# Fitting a nanobody to a DUF721 protein

A lone glutamate stood out in the site addressed here, the only acidic residue on a mostly helical patch of nonpolar side chains, small polar groups and one lysine. The target was a DUF721 domain-containing protein from Bacteroidales, and the binder was a nanobody. Nothing was measured at the bench: every structure and outcome below was computed.

Target sequence: MVRKSNTLSLGEAIKEFLDQYKHKDKINEAVIISSWSAVMGPNITKLTNDVYFKNGKLIVQLKSPTLRQELLMQRSKITEALNKHLGSNRIKGIVLR

Starting nanobody: QVKLQESGGGLVQPGGSLRLSCASSVPLSSFYRLGWYRQAPGKQRELVAGIMGEIFTNYADSVKGRFTISRDDAKNTVFLQMNSLTTEDTAVYYCNARAVVNGGRVDYWGQGTQVTVSS

Predicted structure:
Amino acid sequence: MVRKSNTLSLGEAIKEFLDQYKHKDKINEAVIISSWSAVMGPNITKLTNDVYFKNGKLIVQLKSPTLRQELLMQRSKITEALNKHLGSNRIKGIVLR
Amino acid sequence: QVKLQESGGGLVQPGGSLRLSCASSVPLSSFYRLGWYRQAPGKQRELVAGIMGEIFTNYADSVKGRFTISRDDAKNTVFLQMNSLTTEDTAVYYCNARAVVNGGRVDYWGQGTQVTVSS
Repeated sequence: MVRKSNTLSLGEAIKEFLDQYKHKDKINEAVIISSWSAVMGPNITKLTNDVYFKNGKLIVQLKSPTLRQELLMQRSKITEALNKHLGSNRIKGIVLR
Repeated sequence: QVKLQESGGGLVQPGGSLRLSCASSVPLSSFYRLGWYRQAPGKQRELVAGIMGEIFTNYADSVKGRFTISRDDAKNTVFLQMNSLTTEDTAVYYCNARAVVNGGRVDYWGQGTQVTVSS
């Protein structure tokens, strides 16, 4: 990796790499979580209590049992749409609570 | 108060097309599901098409490939494009919107618009 000039020490190079890695990981998780609102739109987002990403699964807490039941019928379509939005297969599945 | 008003119904020949509109008095983002139902004389009201979010659509088998539901949030309007109409499509068409109010499901309905397919 040669982003550095001869003016950077090994310690400085390692620190810069770790800072970028931390920032990238945090942004990536936030992007994954935000894909819910981006794909599902404002009407379903308003009915969403919480979204988090754990162990490859997007975990979504919904305000309504009726909405949860209707979305369960579309679960594979939703997962596919989220991954298409992200440009990857980072989401292995969704859990609707 | 939520109001839904359908328009665009009428008389059309078999094989023809119509586009129904449903104007909402409130932003469409107030609803988690929008849909079109129809009721022919002597029959039960049946789902024709539904949409959740922007892309999660579902259709009755009898209309799949011929009808398309869509929404325009800037106009607070839901559409049903109906192509290749047959006499079996003759019915009153109703706009439906679903919301969650105080934790429970609430359905709002329009007054209906008549579609008649006849030669």

Numbering runs sequentially along each chain, without an antibody scheme. In the starting model, the nanobody's three binding loops shared the site. Tyr32 in CDR1 and Arg98 in CDR3 met that glutamate, the target's Glu70, while Met52 and Phe56 in CDR2 lay against the neighboring surface. Each round altered the working design, meaning the best nanobody so far, and was compared with it.

Round 1. Y32F removed the hydroxyl from a CDR1 tyrosine that lay against the target's Leu47, Leu67 and Glu70 and hydrogen-bonded to Glu70. Predicted binding was essentially unchanged, so Tyr32 stayed. The phenylalanine kept those three neighbors and added Thr66, and both it and the binder's Ser29 made backbone hydrogen bonds to the target's Asn43. These gains may have offset the lost bond.

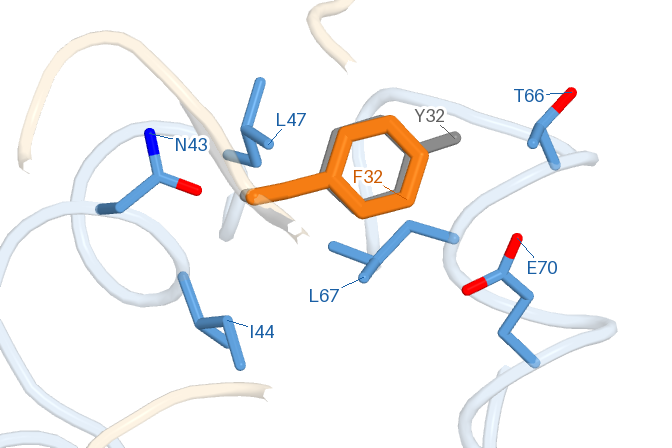
Y32F beside the target's Asn43, Leu47, Leu67 and Glu70, with the old side chain gray, the new one orange and target residues blue. Here and below, any dashes link polar atoms that lie close in one sampled model; the description keeps to bonds found in a majority of the models.

Round 2. I55S replaced a CDR2 isoleucine that only grazed the target's Ala81. This made no real difference to predicted affinity and was not kept. The serine found no lasting contact, but there had been little to lose.

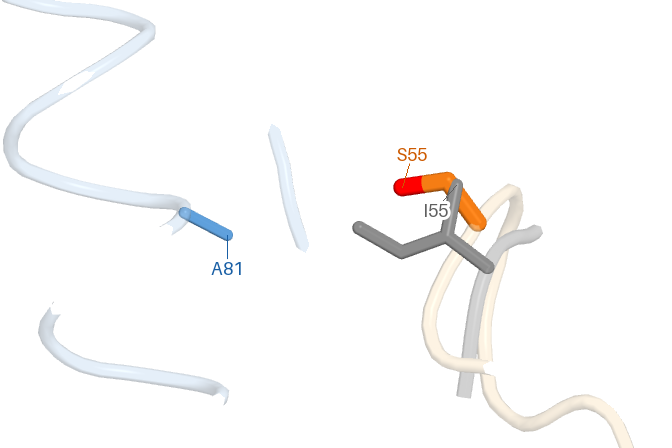
I55S near the target's Ala81.

Round 3. S29R put a long, positive side chain in CDR1, where serine had brushed the target's Pro42 and Asn43. Predicted binding held level, and Ser29 remained. The arginine only skimmed Asn43. Elsewhere, the binder's Glu54 gained contact with Pro42 while Tyr32 lost its hydrogen bond to Glu70, apparently an even trade.

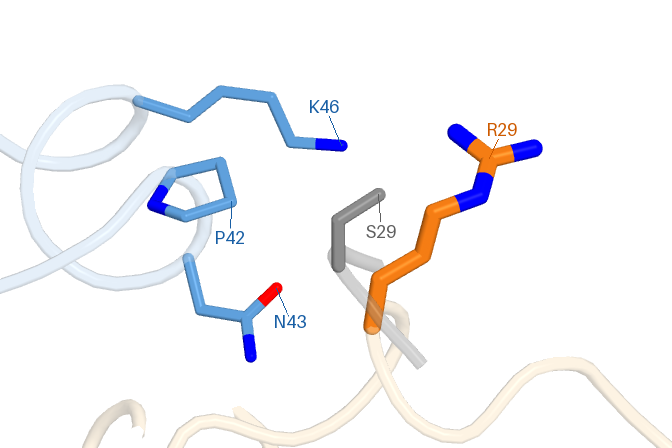
S29R with the target's Pro42, Asn43 and Lys46.

Round 4. F31G+F56I changed two phenylalanines. Phe31 in CDR1 had a backbone hydrogen bond to the target's Asn43, and Phe56 in CDR2 rested on Val39, Met40, Lys77, Ile78 and Ala81. Predicted affinity decreased, and the pair was dropped. The model could not place this nanobody with confidence, so there were no new contacts to interpret, and this round alone could not separate the two substitutions.

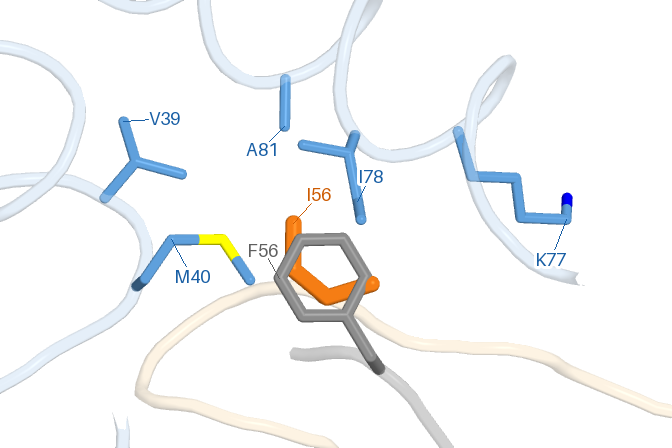
The F56I substitution with the target's Val39, Met40, Lys77, Ile78 and Ala81.

Round 5. L28R swapped out a CDR1 leucine that had no consistent contact with the target. With predicted binding unchanged, the starting sequence remained the working design. The arginine just reached the target's Pro42 and Asn43, while the binder's Met52 picked up Ile44 and its Glu54 picked up Gly41. Position 28 appeared too peripheral to matter much.

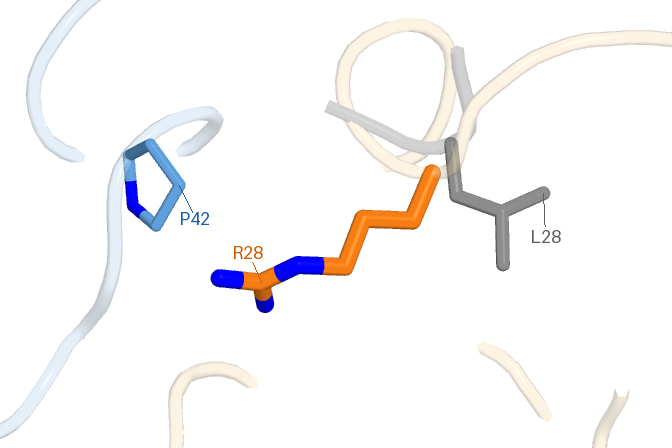
L28R near the target's Pro42.

Round 6. F56I alone replaced the ring that lay on the target's Val39, Met40, Lys77, Ile78 and Ala81. Predicted affinity increased sharply, and this became the working design. Isoleucine touched the same five residues, but its neighbors made new contacts. The binder's Glu54 formed a backbone-to-backbone hydrogen bond with Val39 and settled against Gly41, and its Asn58 reached Lys77. A smaller, branched side chain probably filled the greasy pocket while letting the loop sit closer. The result also pointed to F31G as the trouble in round 4, perhaps because glycine loosened CDR1.

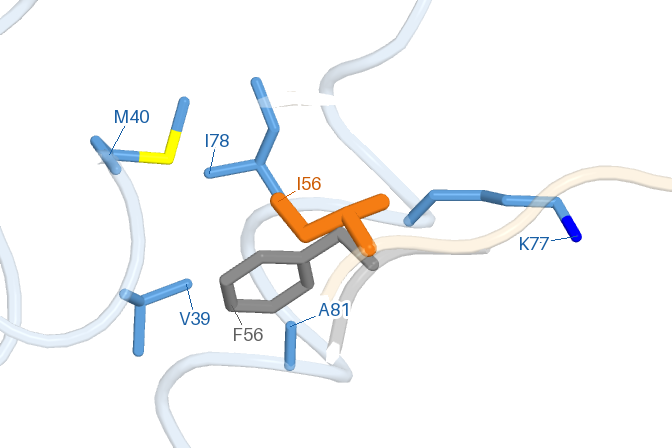
F56I among the target's Val39, Met40, Lys77, Ile78 and Ala81, with the old binder laid onto the new pose.

Round 7. G53L added a side chain to a CDR2 glycine that lightly touched the target's Val39 and Met40. Predicted binding was greatly reduced, so Gly53 stayed. The leucine did pack against both residues, and the binder's Ile55 gained Ala81. However, Glu54 lost its backbone bond to Val39 and its contact with Gly41, and Tyr32 lost its bond to Glu70. The added bulk likely propped the loop away from the surface, costing more than the new packing repaid.

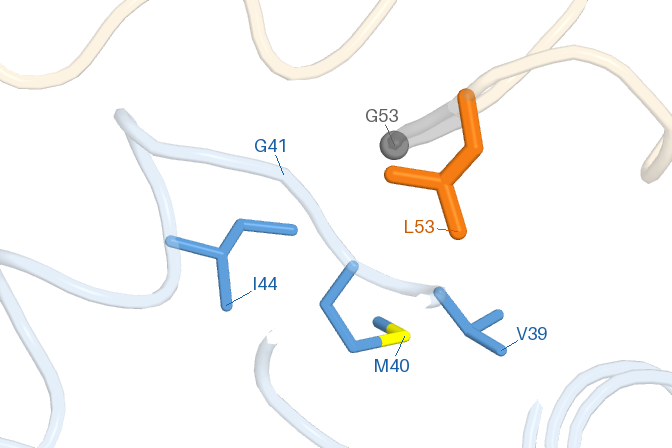
G53L with the target's Val39, Met40, Gly41 and Ile44.

Round 8. Y32H exchanged a tyrosine that now touched the target's Asn43, Ile44, Leu67 and Glu70, with a hydrogen bond to the last. Predicted affinity hardly moved, and the substitution was set aside. Histidine preserved that bond and the other three contacts, suggesting that a smaller polar ring could do the same job. A salt bridge from the binder's Arg105 to Glu70 disappeared at no evident net cost.

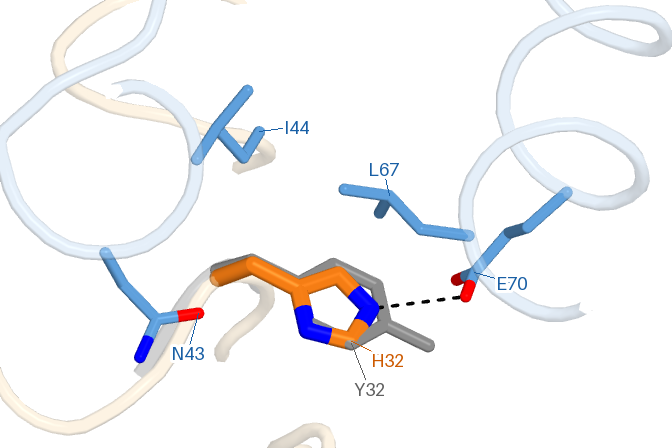
Y32H beside the target's Asn43, Ile44, Leu67 and Glu70.

Round 9. E54M removed the charge from the CDR2 residue that lay on the target's Val39 and Gly41 and was bonded to Val39 backbone to backbone. Predicted binding was improved, and Met54 joined the working design. The contacts stayed the same, so they did not explain the gain. Plausibly, methionine suited this uncharged surface better than a carboxylate, which is costly to pull out of water.

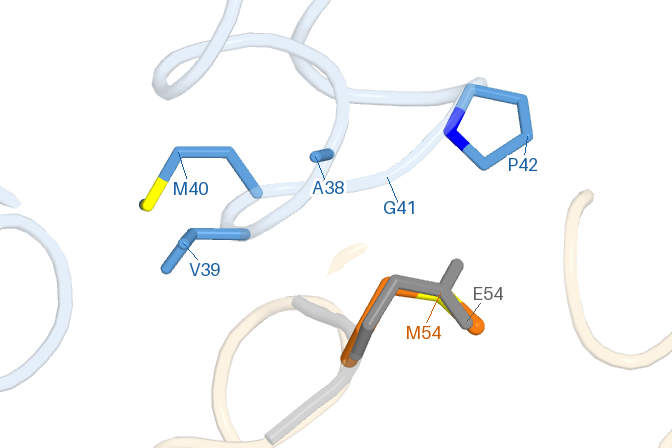
E54M against the target's stretch from Ala38 to Pro42.

Round 10. Y32S+R98K altered a tyrosine resting on the target's Ile44, Leu67 and Glu70, along with a CDR3 arginine salt-bridged to Glu70. The net result was unchanged predicted binding, and neither was retained. Ser32 touched Ile44 and made a backbone bond to Asn43, while Lys98 found no stable partner. The binder's Val100 gained Leu67 and a backbone bond to Asn43, but Ser30, Met52 and Asn58 each lost a contact. The interface seemed able to rearrange without the Arg98 bridge.

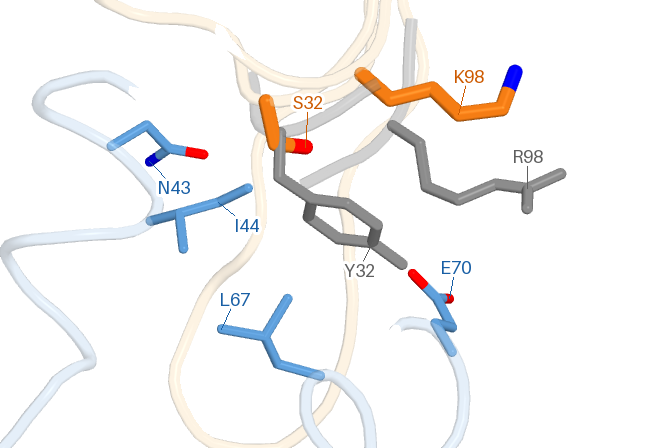
Y32S+R98K with the target's Asn43, Ile44, Leu67 and Glu70.

Round 11. R105E reversed the charge of a CDR3 arginine that formed a salt bridge with the target's Glu70. Predicted affinity decreased, leaving Arg105 in place. The new glutamate lay against Thr66, close to Glu70, and the binder's Gly103 lost its backbone bond to Thr66. New contacts from the binder's Arg33 to Glu70 and Tyr32 to Asn43 did not compensate. Since losing the bridge had been tolerated in round 8, repulsion between the two acids was a likely cause.

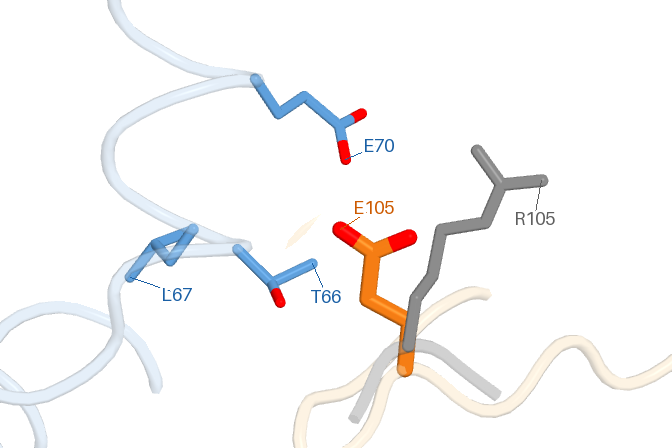
R105E near the target's Thr66, Leu67 and Glu70.

Round 12. G103A added a methyl group to the CDR3 glycine whose backbone hydrogen-bonded to the target's Thr66. No clear change in predicted binding followed, and glycine was retained. Alanine merely brushed Ser64 and Thr66, while the binder's Ile55 gained Ala81. The backbone bond therefore looked dispensable.

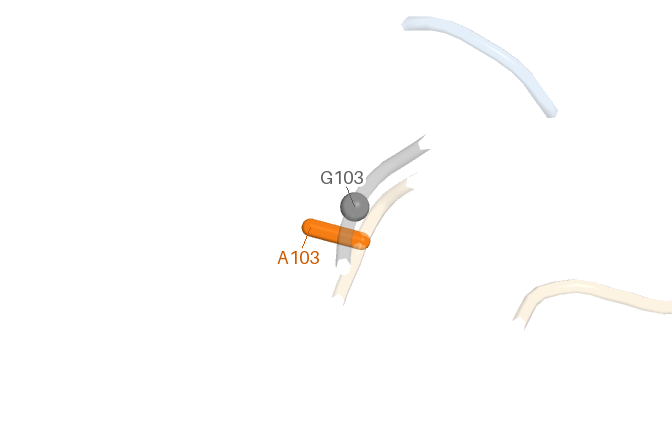
G103A, with no target residue close enough to be drawn.

Round 13. N58E placed an acid in CDR2, where asparagine had touched and hydrogen-bonded to the target's Lys77. Predicted affinity stayed about the same, and Asn58 was kept. Despite the opposite charges, no salt bridge formed. The glutamate only grazed Gln74 and Lys77, and the binder's Thr57 lost its backbone bond to Lys77. A loose electrostatic attraction may have balanced those losses.

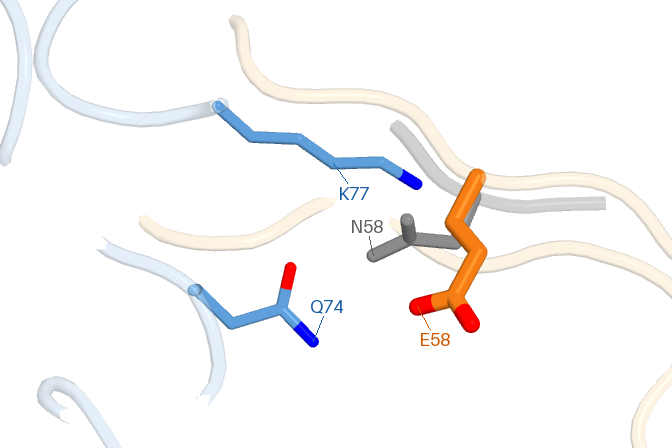
N58E near the target's Gln74 and Lys77.

Round 14. Y32H+M52L replaced the tyrosine on the target's Ile44, Leu67 and Glu70, together with a CDR2 methionine that leaned only on Leu71. Predicted binding was improved, and both entered the working design. His32 touched Ile44 and Leu67 and hydrogen-bonded to Glu70, though the binder's Arg105 lost its bridge there. Leu52 reached Met40, Leu71, Gln74 and Ile78. Its broader packing was the likelier source of the gain, since Y32H had been neutral in round 8, but M52L was never tested alone.

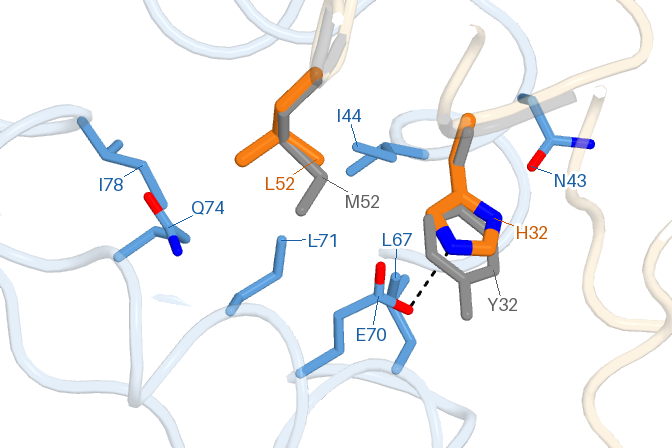
Y32H+M52L with the target's Ile44, Leu67, Glu70, Leu71, Gln74 and Ile78.

Round 15. L52Y+V100A enlarged the leucine nestled among the target's Met40, Leu71, Gln74 and Ile78, and trimmed a CDR3 valine resting on Leu47. Together they reduced predicted binding and were discarded. Tyr52 held only Gln74, while Ala100 traded Leu47 for Leu67 and a backbone bond to Asn43. The binder's Ser30 and Gly103 lost backbone bonds, although Ile55, Asn58 and Arg105 gained contacts. Tyrosine may have been too large for the nonpolar hollow, but either substitution could have contributed.

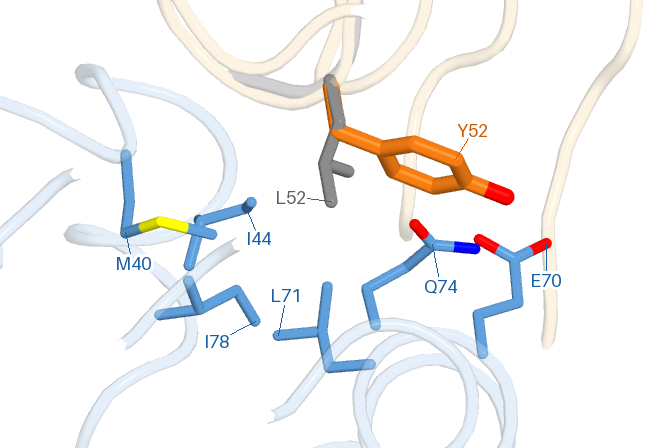
The L52Y substitution with the target's Met40, Leu71, Gln74 and Ile78.

Round 16. I55V shortened an isoleucine that by now lay against the target's Val39. Predicted binding was unchanged, and Ile55 stayed. Valine made only glancing contact with Val39 and Ala81. As with serine in round 2, this suggested that the side chain contributed little.

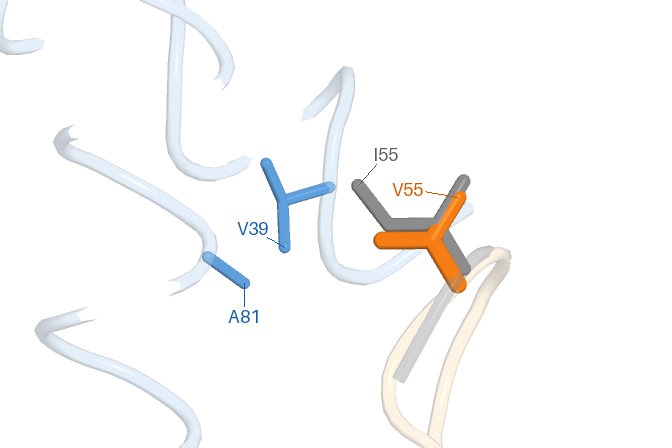
I55V near the target's Val39 and Ala81.

Round 17. H32F replaced the histidine that touched the target's Ile44 and Leu67 and hydrogen-bonded to Glu70. Predicted affinity neither rose nor fell appreciably, so His32 remained. Phenylalanine packed against all three without the hydrogen bond, and the binder's Arg105 regained its salt bridge. Glu70 seemed to accept either partner.

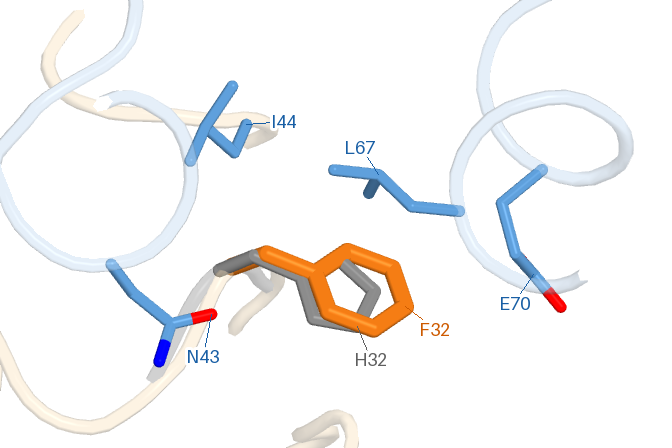
H32F beside the target's Asn43, Ile44, Leu67 and Glu70.

Round 18. I56N put a polar side chain of similar size in place of the isoleucine seated on the target's Val39, Met40, Lys77, Ile78 and Ala81. Predicted affinity decreased steeply, and Ile56 was kept. Asparagine retained only Lys77 and Ala81, giving up the three large hydrophobic residues. An amide was probably a poor match for a pocket with so little to hydrogen-bond to.

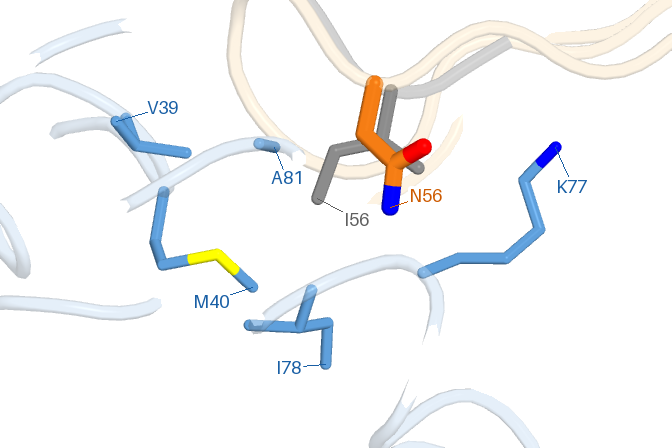
I56N among the target's Val39, Met40, Lys77, Ile78 and Ala81.

The best design overall came from round 14 and carried Y32H+M52L+E54M+F56I. Its interface was modelled with confidence, and its predicted binding was greatly improved over the start.

Final nanobody: QVKLQESGGGLVQPGGSLRLSCASSVPLSSFHRLGWYRQAPGKQRELVAGILGMIITNYADSVKGRFTISRDDAKNTVFLQMNSLTTEDTAVYYCNARAVVNGGRVDYWGQGTQVTVSS

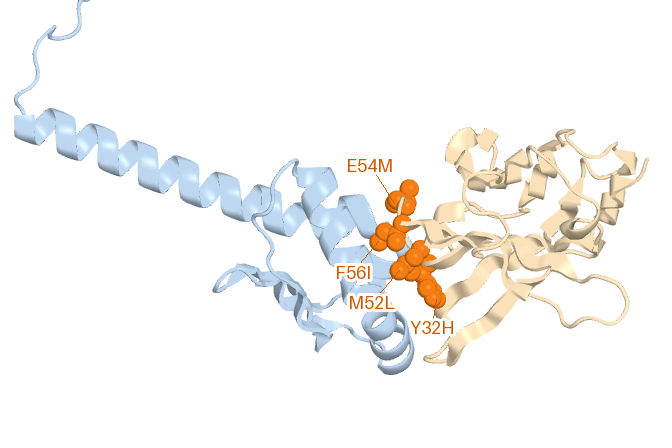
The final complex, with the target pale blue, the binder pale orange and side chains that differ from the start shown as orange spheres.

For this target, the predictions favored a close, nonpolar fit by CDR2. The binder's position 56 mattered most clearly: in the pocket formed by the target's Val39, Met40, Ile78 and Ala81, isoleucine did far better than either a bulky ring or a polar amide. Methionine was preferred to glutamate at 54, whose backbone bonded to Val39, and glycine at 53 appeared to leave room for that approach. Leucine at 52 covered Met40, Leu71 and Ile78, though the evidence for it came from paired substitutions.

Around the target's Glu70, the predictions were more permissive. Tyrosine, histidine and phenylalanine all served at the binder's position 32, and no single salt bridge looked essential. The substitutions tried at 28, 29, 55, 58 and 103 made little difference. The things to avoid were bulk at 53, a polar side chain at 56, a negative charge at 105 beside Glu70 and, less certainly, glycine at 31.